A phenylalanine in a loop near the end of the target chain marks one edge of this site, which runs from there across several helices. The target is an AGE family epimerase/isomerase from Halomonas titanicae, possibly a single domain of it, and the binder is an 82-residue minibinder with three helices.

Target sequence: MNHGTKPHDTDQKPQRWLDSATHHFWLTREGLALFEFHRQARLDSGGFAPLDGDGRIPDDAVADTMLTARMAHSCALAALQGVPGAAALAEHAIRALEGKLHDEQHGGWFGADPATSDDRTKQCYIHHFVALGAATGTHADIPGAAALLEEAIEVIDTRFWSMDEQAFV

Starting binder: DLLKEFQRNLHEFIKALRRGDEEEVDRKFEELLQLAQEIVEEFEEENPDSPDGEEIKEFVEIYKDIIIIIYLAYVRRRRRRR

The predicted pose of the binder on its target:
Amino acid sequence: MNHGTKPHDTDQKPQRWLDSATHHFWLTREGLALFEFHRQARLDSGGFAPLDGDGRIPDDAVADTMLTARMAHSCALAALQGVPGAAALAEHAIRALEGKLHDEQHGGWFGADPATSDDRTKQCYIHHFVALGAATGTHADIPGAAALLEEAIEVIDTRFWSMDEQAFV
Amino acid sequence: DLLKEFQRNLHEFIKALRRGDEEEVDRKFEELLQLAQEIVEEFEEENPDSPDGEEIKEFVEIYKDIIIIIYLAYVRRRRRRR
Repeated sequence: MNHGTKPHDTDQKPQRWLDSATHHFWLTREGLALFEFHRQARLDSGGFAPLDGDGRIPDDAVADTMLTARMAHSCALAALQGVPGAAALAEHAIRALEGKLHDEQHGGWFGADPATSDDRTKQCYIHHFVALGAATGTHADIPGAAALLEEAIEVIDTRFWSMDEQAFV
Repeated sequence: DLLKEFQRNLHEFIKALRRGDEEEVDRKFEELLQLAQEIVEEFEEENPDSPDGEEIKEFVEIYKDIIIIIYLAYVRRRRRRR
């Protein structure tokens, strides 16, 4: 009896969980849940902003890099499943990560749109989500995704690894 | 500890991705998945209902998903080049 999952391959190597239908199902389900909740969070000016308690974009909404990166991932997953309009939303997210959320002078990504926020802090875990969104976008053949992935990987390696602490900081 | 080991292996994975070292990418991917599982098991054994344990388990599961999707993107690109 299935309890919501079905093994694709029952017996061999740990590497097989990489290719298993069960593992791909979990990744797809997580992304689609995010997509359904936040598809109305799109800003005409670029990127995505957190919704308020009523599910609406606040009047003073600011593009949020973490949400935009997660939406790149979720919309690209939805596009792979054939959801109409999802590829355009994924491209919308990726363009914002290429542009207004990106620090063109020093590399890496701000936490929010620098035109509307004074905080220039860059956080390592947000950069991992940029890499995630870019990777899923690469799977879905979203324009710019593969180049964004290469840049995110480079920034993570060169900016956030501390040799003294032997950790990403 | 296991979290430090995970971070060092993640760094090596990222370096391998950047230099296109396909064998090292595959090896570090496997090691990262095993370390992620070991971290979850350790916290479940030592702190089965701890709020801190649940936070660490969630953190590790999120990073595991990130690593898997990045790896698959590079494997796909590898296949296209061949």

Every verdict on binding comes from a prediction, and the structures too are computed, not measured.

At the start, the binder's first helix lies against the target's Phe168, Trp161, Asp157 and Ile153. Its second touches the target's Trp17, and its third runs from the target's His128 to Asp141. All mutations are in the binder, and each is made on the best design so far.

Mutating Ile69 to His, in the third helix, leaves the ranking about level. Isoleucine rests on the target's Leu132, Ala135 and Thr136, while histidine keeps Leu132 and reaches the target's His73. The position seems to tolerate a more polar side chain. The starting design stays.

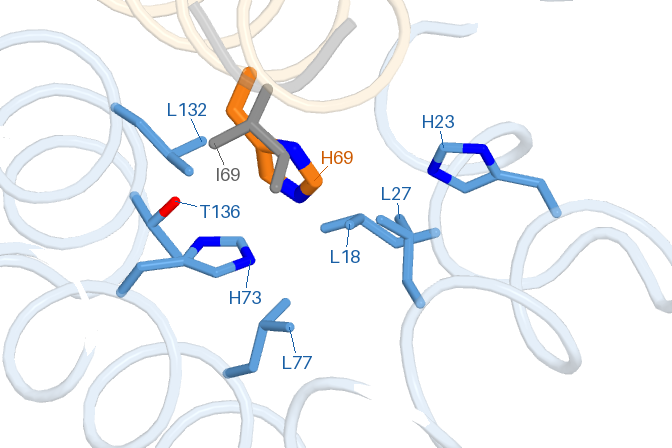
Ile69 to His near the target's His73, Leu132 and Thr136, with the old side chain gray, the new one orange and target residues blue. In every panel, a dashed line is a polar contact in that particular model; the description keeps to bonds found in a majority of the models.

Lys15 to Gln, in the first helix, also ranks about the same and is not kept. Both side chains only graze the target's Asp157, so the lysine's charge probably contributes little.

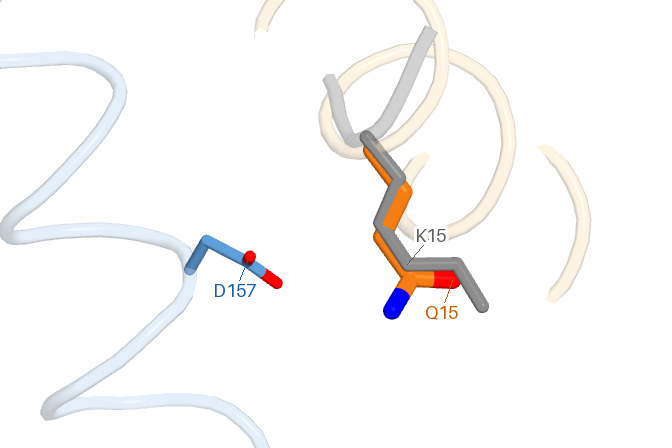
Lys15 to Gln beside the target's Asp157.

Lys4 to Ile, Ile66 to Val and Ala73 to Tyr together rank far worse. Isoleucine cannot make the lysine's hydrogen bond to the backbone of the target's Glu165, and the shorter valine keeps the target's Leu132 but loses Phe129. Tyrosine trades the target's Ala135 for Thr138, His139 and Leu149. Its bulk may displace the helix, though no one mutation can be blamed.

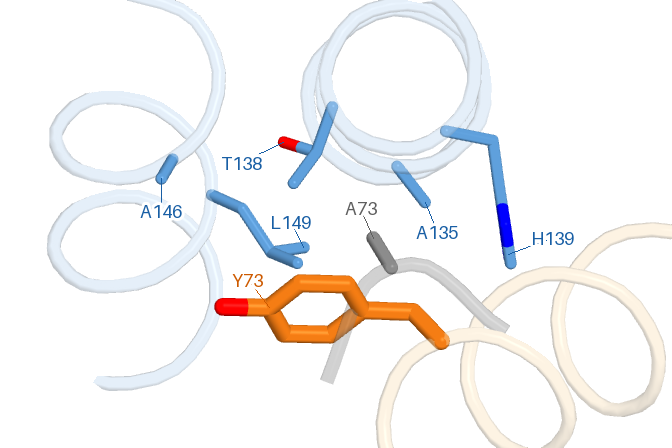
Ala73 to Tyr among the target's Ala135, Thr138, His139 and Leu149.

A design with Gln7 to Leu, Leu33 to Tyr and Tyr74 to Asp ranks far worse as well. Leucine gives up the glutamine's hydrogen bond to the backbone of the target's Phe168 and lands on Ile156 and Asp157 as the binder shifts. Tyr33, in the second helix, still meets the target's Trp17, but Asp74 loses the tyrosine's hold on the target's Leu149. Either loss could contribute.

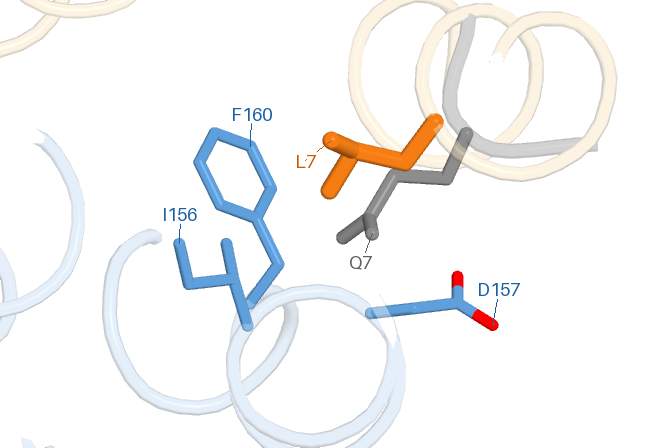
Gln7 to Leu near the target's Ile156, Asp157 and Phe160, with the old binder laid onto the new pose.

With Tyr63 to Ser, Leu72 to Ile and Arg76 to Lys, the design ranks worse. Serine is too short to replace the tyrosine's packing and hydrogen bond with the target's His128. Ile72 keeps the target's Leu18 and adds His139. Lys76 preserves the arginine's contacts with the target's His139 and its salt bridge to Asp141, dropping a backbone hydrogen bond to Thr138. The missing tyrosine is a plausible cause.

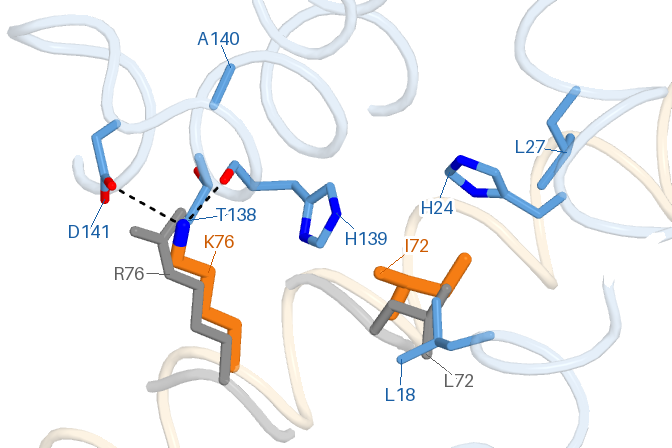
Arg76 to Lys and Leu72 to Ile, with the target's Leu18, Thr138, His139 and Asp141.

Glu30 to Thr, Ile70 to Leu and Leu72 to Lys rank far worse, and the binder can no longer be placed reliably. In the starting design, Glu30 has no lasting target contact, Ile70 sits on the target's Ala131 and Ile153, and Leu72 sits on its Leu18. Reshaping one hydrophobic contact while charging another may be too much, but there are no new contacts to check this against.

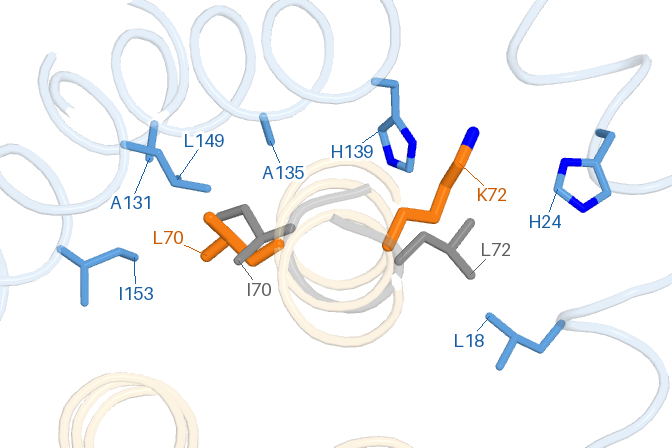
Ile70 to Leu and Leu72 to Lys, laid onto the earlier pose near the target's Leu18, Ala131 and Ile153.

Combining Ile62 to Glu, Leu72 to Lys and Ala73 to Leu gives a design that ranks worse. Glu62 stays on the target's Phe129 and gains a salt bridge to its Arg70. Lys72 leaves the target's Leu18 for Thr22 and His139, and Leu73 leaves Ala135 for Thr138 and His139. The new charge pair apparently does not make up for the disturbed packing.

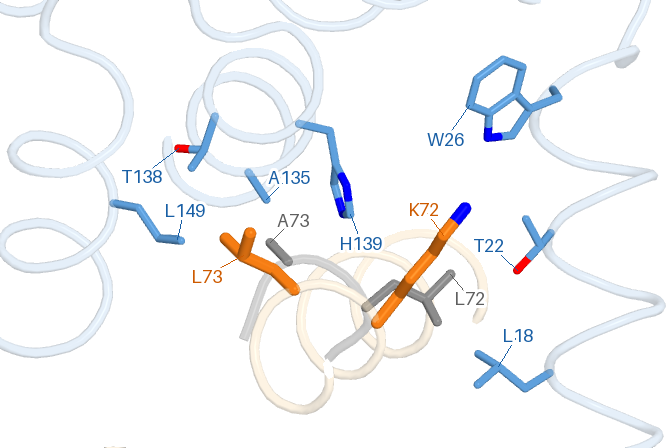
Ala73 to Leu and Leu72 to Lys, with the target's Leu18, Thr22, Ala135, Thr138 and His139.

Leu72 to Ile, Arg76 to Lys and Arg77 to Leu rank better, and all three are carried forward. Ile72 and Lys76 make the same contacts as in the design with Ser63. Leu77 gives up a salt bridge to the target's Glu150 and settles on Thr138 and Ala146, whose methyl groups may suit a nonpolar partner. This design differs from the Ser63 one in both keeping Tyr63 and adding Leu77, so their effects cannot be separated.

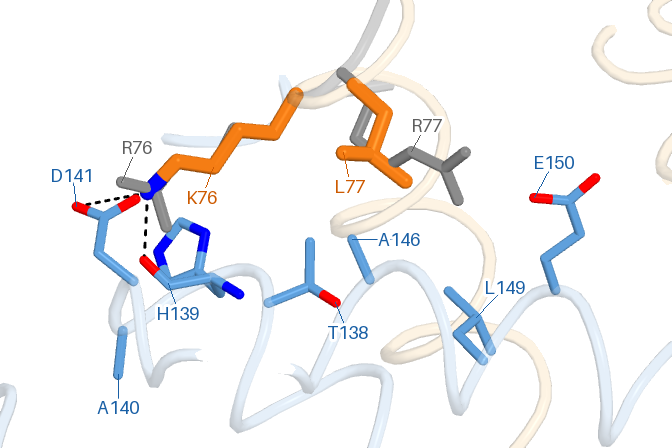
Arg76 to Lys and Arg77 to Leu, with the target's Thr138, His139, Asp141, Ala146 and Glu150.

Ile14 to Leu, on its own, ranks better and becomes the best design so far. Isoleucine here touches the target's Ile153 and Asp157, and leucine extends that to Ile156 and Phe168. The two are the same size, but leucine branches farther from the backbone, which probably fills this patch more fully. The binder's Arg18 also gains a salt bridge to the target's Glu154.

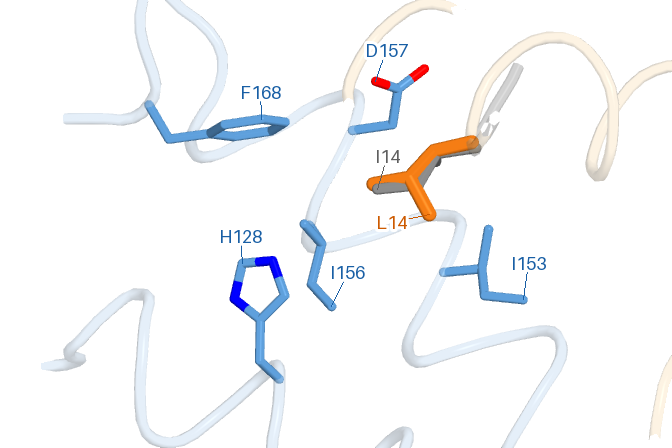
Ile14 to Leu among the target's Ile153, Ile156, Asp157 and Phe168.

The design carrying Lys4 to His, His11 to Val and Arg81 to Asn ranks far worse. His4 loses the hydrogen bond to the target's Glu165 backbone. Val11 still lies against the target's Trp161 and Phe168 but cannot form the histidine's hydrogen bonds to Asp157 and Trp161. Position 81, in the binder's tail, stays off the target either way, which points to the losses in the first helix.

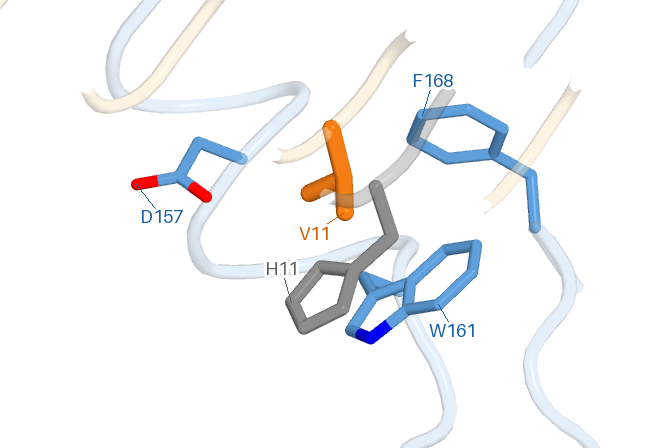
His11 to Val beside the target's Asp157, Trp161 and Phe168.

His11 to Gln, Arg18 to Pro and Glu30 to Tyr likewise rank far worse. Glutamine keeps most of the histidine's contacts, missing the hydrogen bond to the target's Trp161, and position 30 hardly reaches the target in either form. Proline removes the salt bridges to the target's Glu154 and Asp157 and tends to distort helices. It is the likeliest cause, especially as the binder's Leu14 also loses much of its packing.

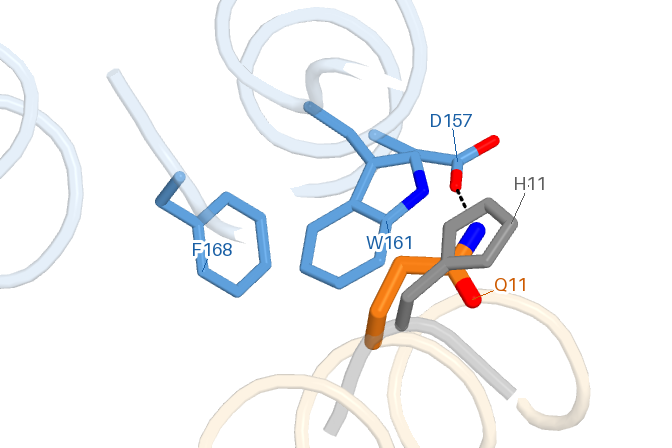
His11 to Gln with the target's Asp157, Trp161 and Phe168.

Leu14 to Lys, Ile66 to Val and Lys76 to Arg rank far worse, leaving no dependable model of the complex. Arg76 restores the starting residue, while Val66 trims a side chain that lay on the target's Phe129 and Leu132. Lys14 would put a charge against the target's Ile153, Ile156 and Phe168, which is likely costly even with Asp157 nearby.

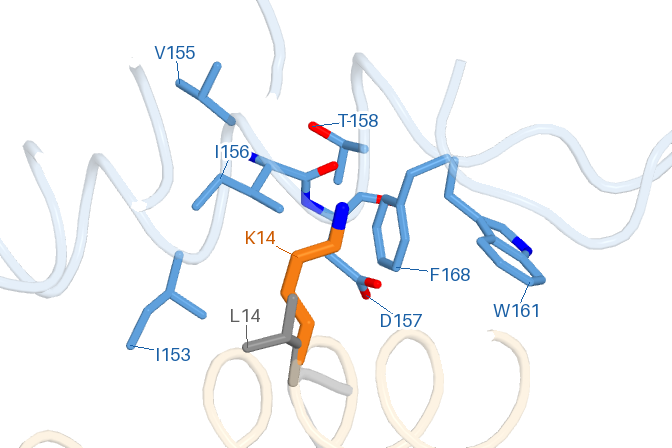
Leu14 to Lys, laid onto the earlier pose near the target's Ile153, Ile156, Asp157 and Phe168.

Gln7 to Asn, Leu10 to Glu and Ile69 to Ala rank better, and the set is kept. Asparagine retains the hydrogen bond to the target's Phe168 backbone and now packs against that residue too. Glu10 stays on the target's Phe168 and adds a hydrogen bond to His128, which leucine cannot offer. Ala69 only brushes the target's Leu132, Ala135 and Thr136, while the binder's Phe59 gains the target's Tyr125. The smaller residue may let the third helix settle differently, but the credit belongs to the group.

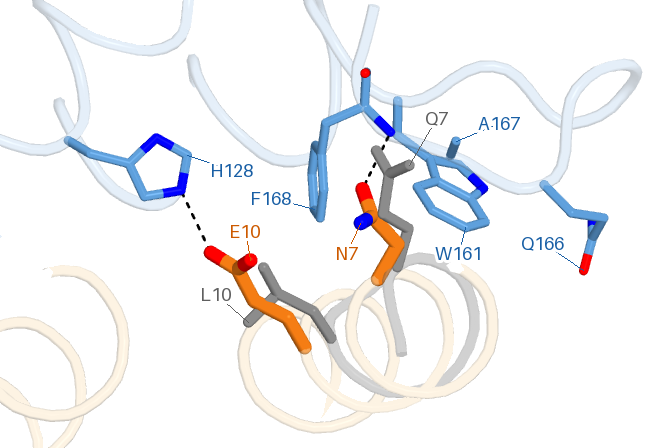
Gln7 to Asn and Leu10 to Glu, with the target's His128, Ala167 and Phe168.

With Glu10 to Phe, Leu17 to Lys and Ala73 to Gly, the ranking is far worse. Phe10 touches the target's Phe168 but loses the hydrogen bond to His128. Lys17 exchanges packing on the target's Ile153 for a salt bridge to Glu150, and Gly73 loses Ala135 and Thr138. The binder shifts, and its Asn7 lets go of the target's Phe168 backbone. Again a new salt bridge seems a poor trade for the contacts lost.

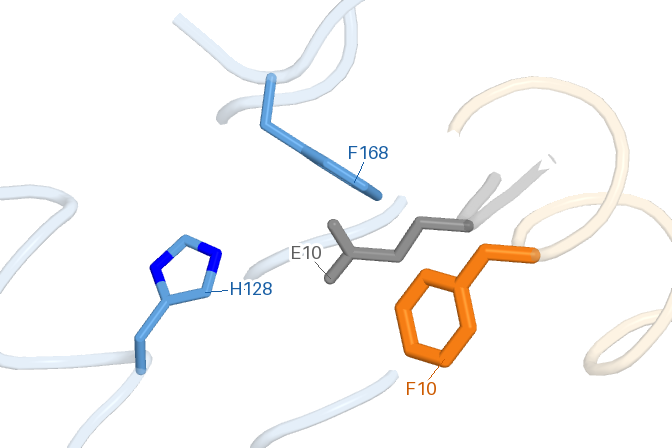
Glu10 to Phe beside the target's His128 and Phe168.

Leu17 to Ile, Asp65 to Gly and Val75 to Lys rank about the same and are not adopted. Ile17 loosens the contact with the target's Ile153, while positions 65 and 75 have little to do with the target before or after. The binder shifts and sheds some contacts, including that of its Leu14 with the target's Phe168, so the contacts do not explain why the ranking holds.

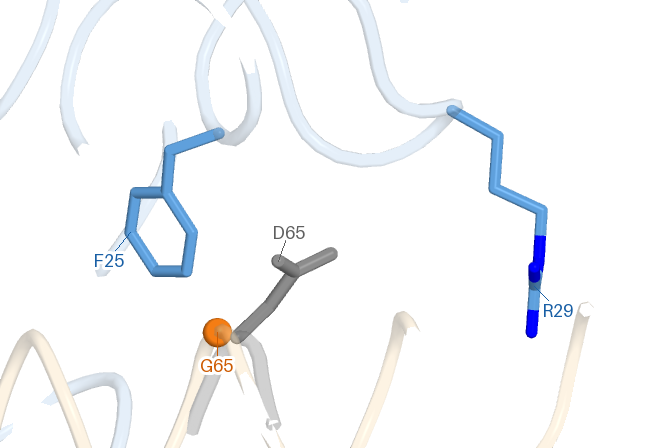
Asp65 to Gly near the target's Phe25 and Arg29.

The best design overall carries Asn7, Glu10, Leu14, Ala69, Ile72, Lys76 and Leu77. It ranks far better than the start, and its interface is predicted with confidence.

Final binder: DLLKEFNRNEHEFLKALRRGDEEEVDRKFEELLQLAQEIVEEFEEENPDSPDGEEIKEFVEIYKDIIIAIYIAYVKLRRRRR

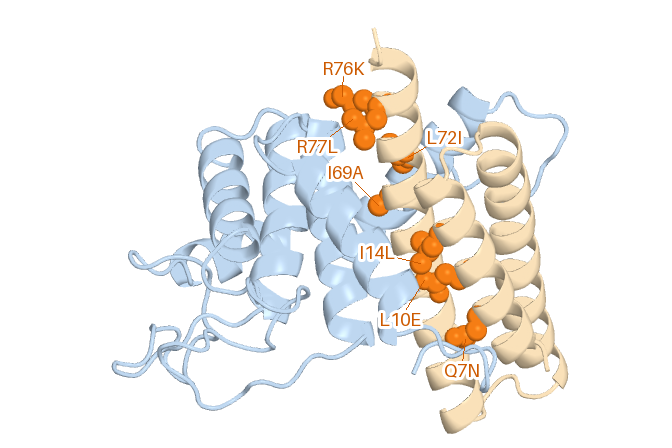
The final complex, with the target pale blue, the binder pale orange and side chains that differ from the start as orange spheres.

On the binder's first helix, the predictions favor leucine at 14 against the target's Ile153, Ile156 and Phe168, the only gain traced to a single mutation. Around it they favor polar residues with definite partners: an amide at 7 for the target's Phe168 backbone, glutamate at 10 for His128, histidine at 11 for Asp157 and Trp161, and arginine at 18 for Glu154 and Asp157.

On the third helix, they favor tyrosine at 63 by the target's His128, aliphatic residues at 66, 70, 72 and 77, alanine at 73, and a positive charge at 76 for the target's Asp141. Binder positions 15 and 69 appear tolerant. Though the evidence comes from combined mutations, the predictions argue against lysine at 14, 17 or 72, proline at 18, valine at 66, bulk or glycine at 73, and removing the hydrogen bonds made from 4, 7 and 11.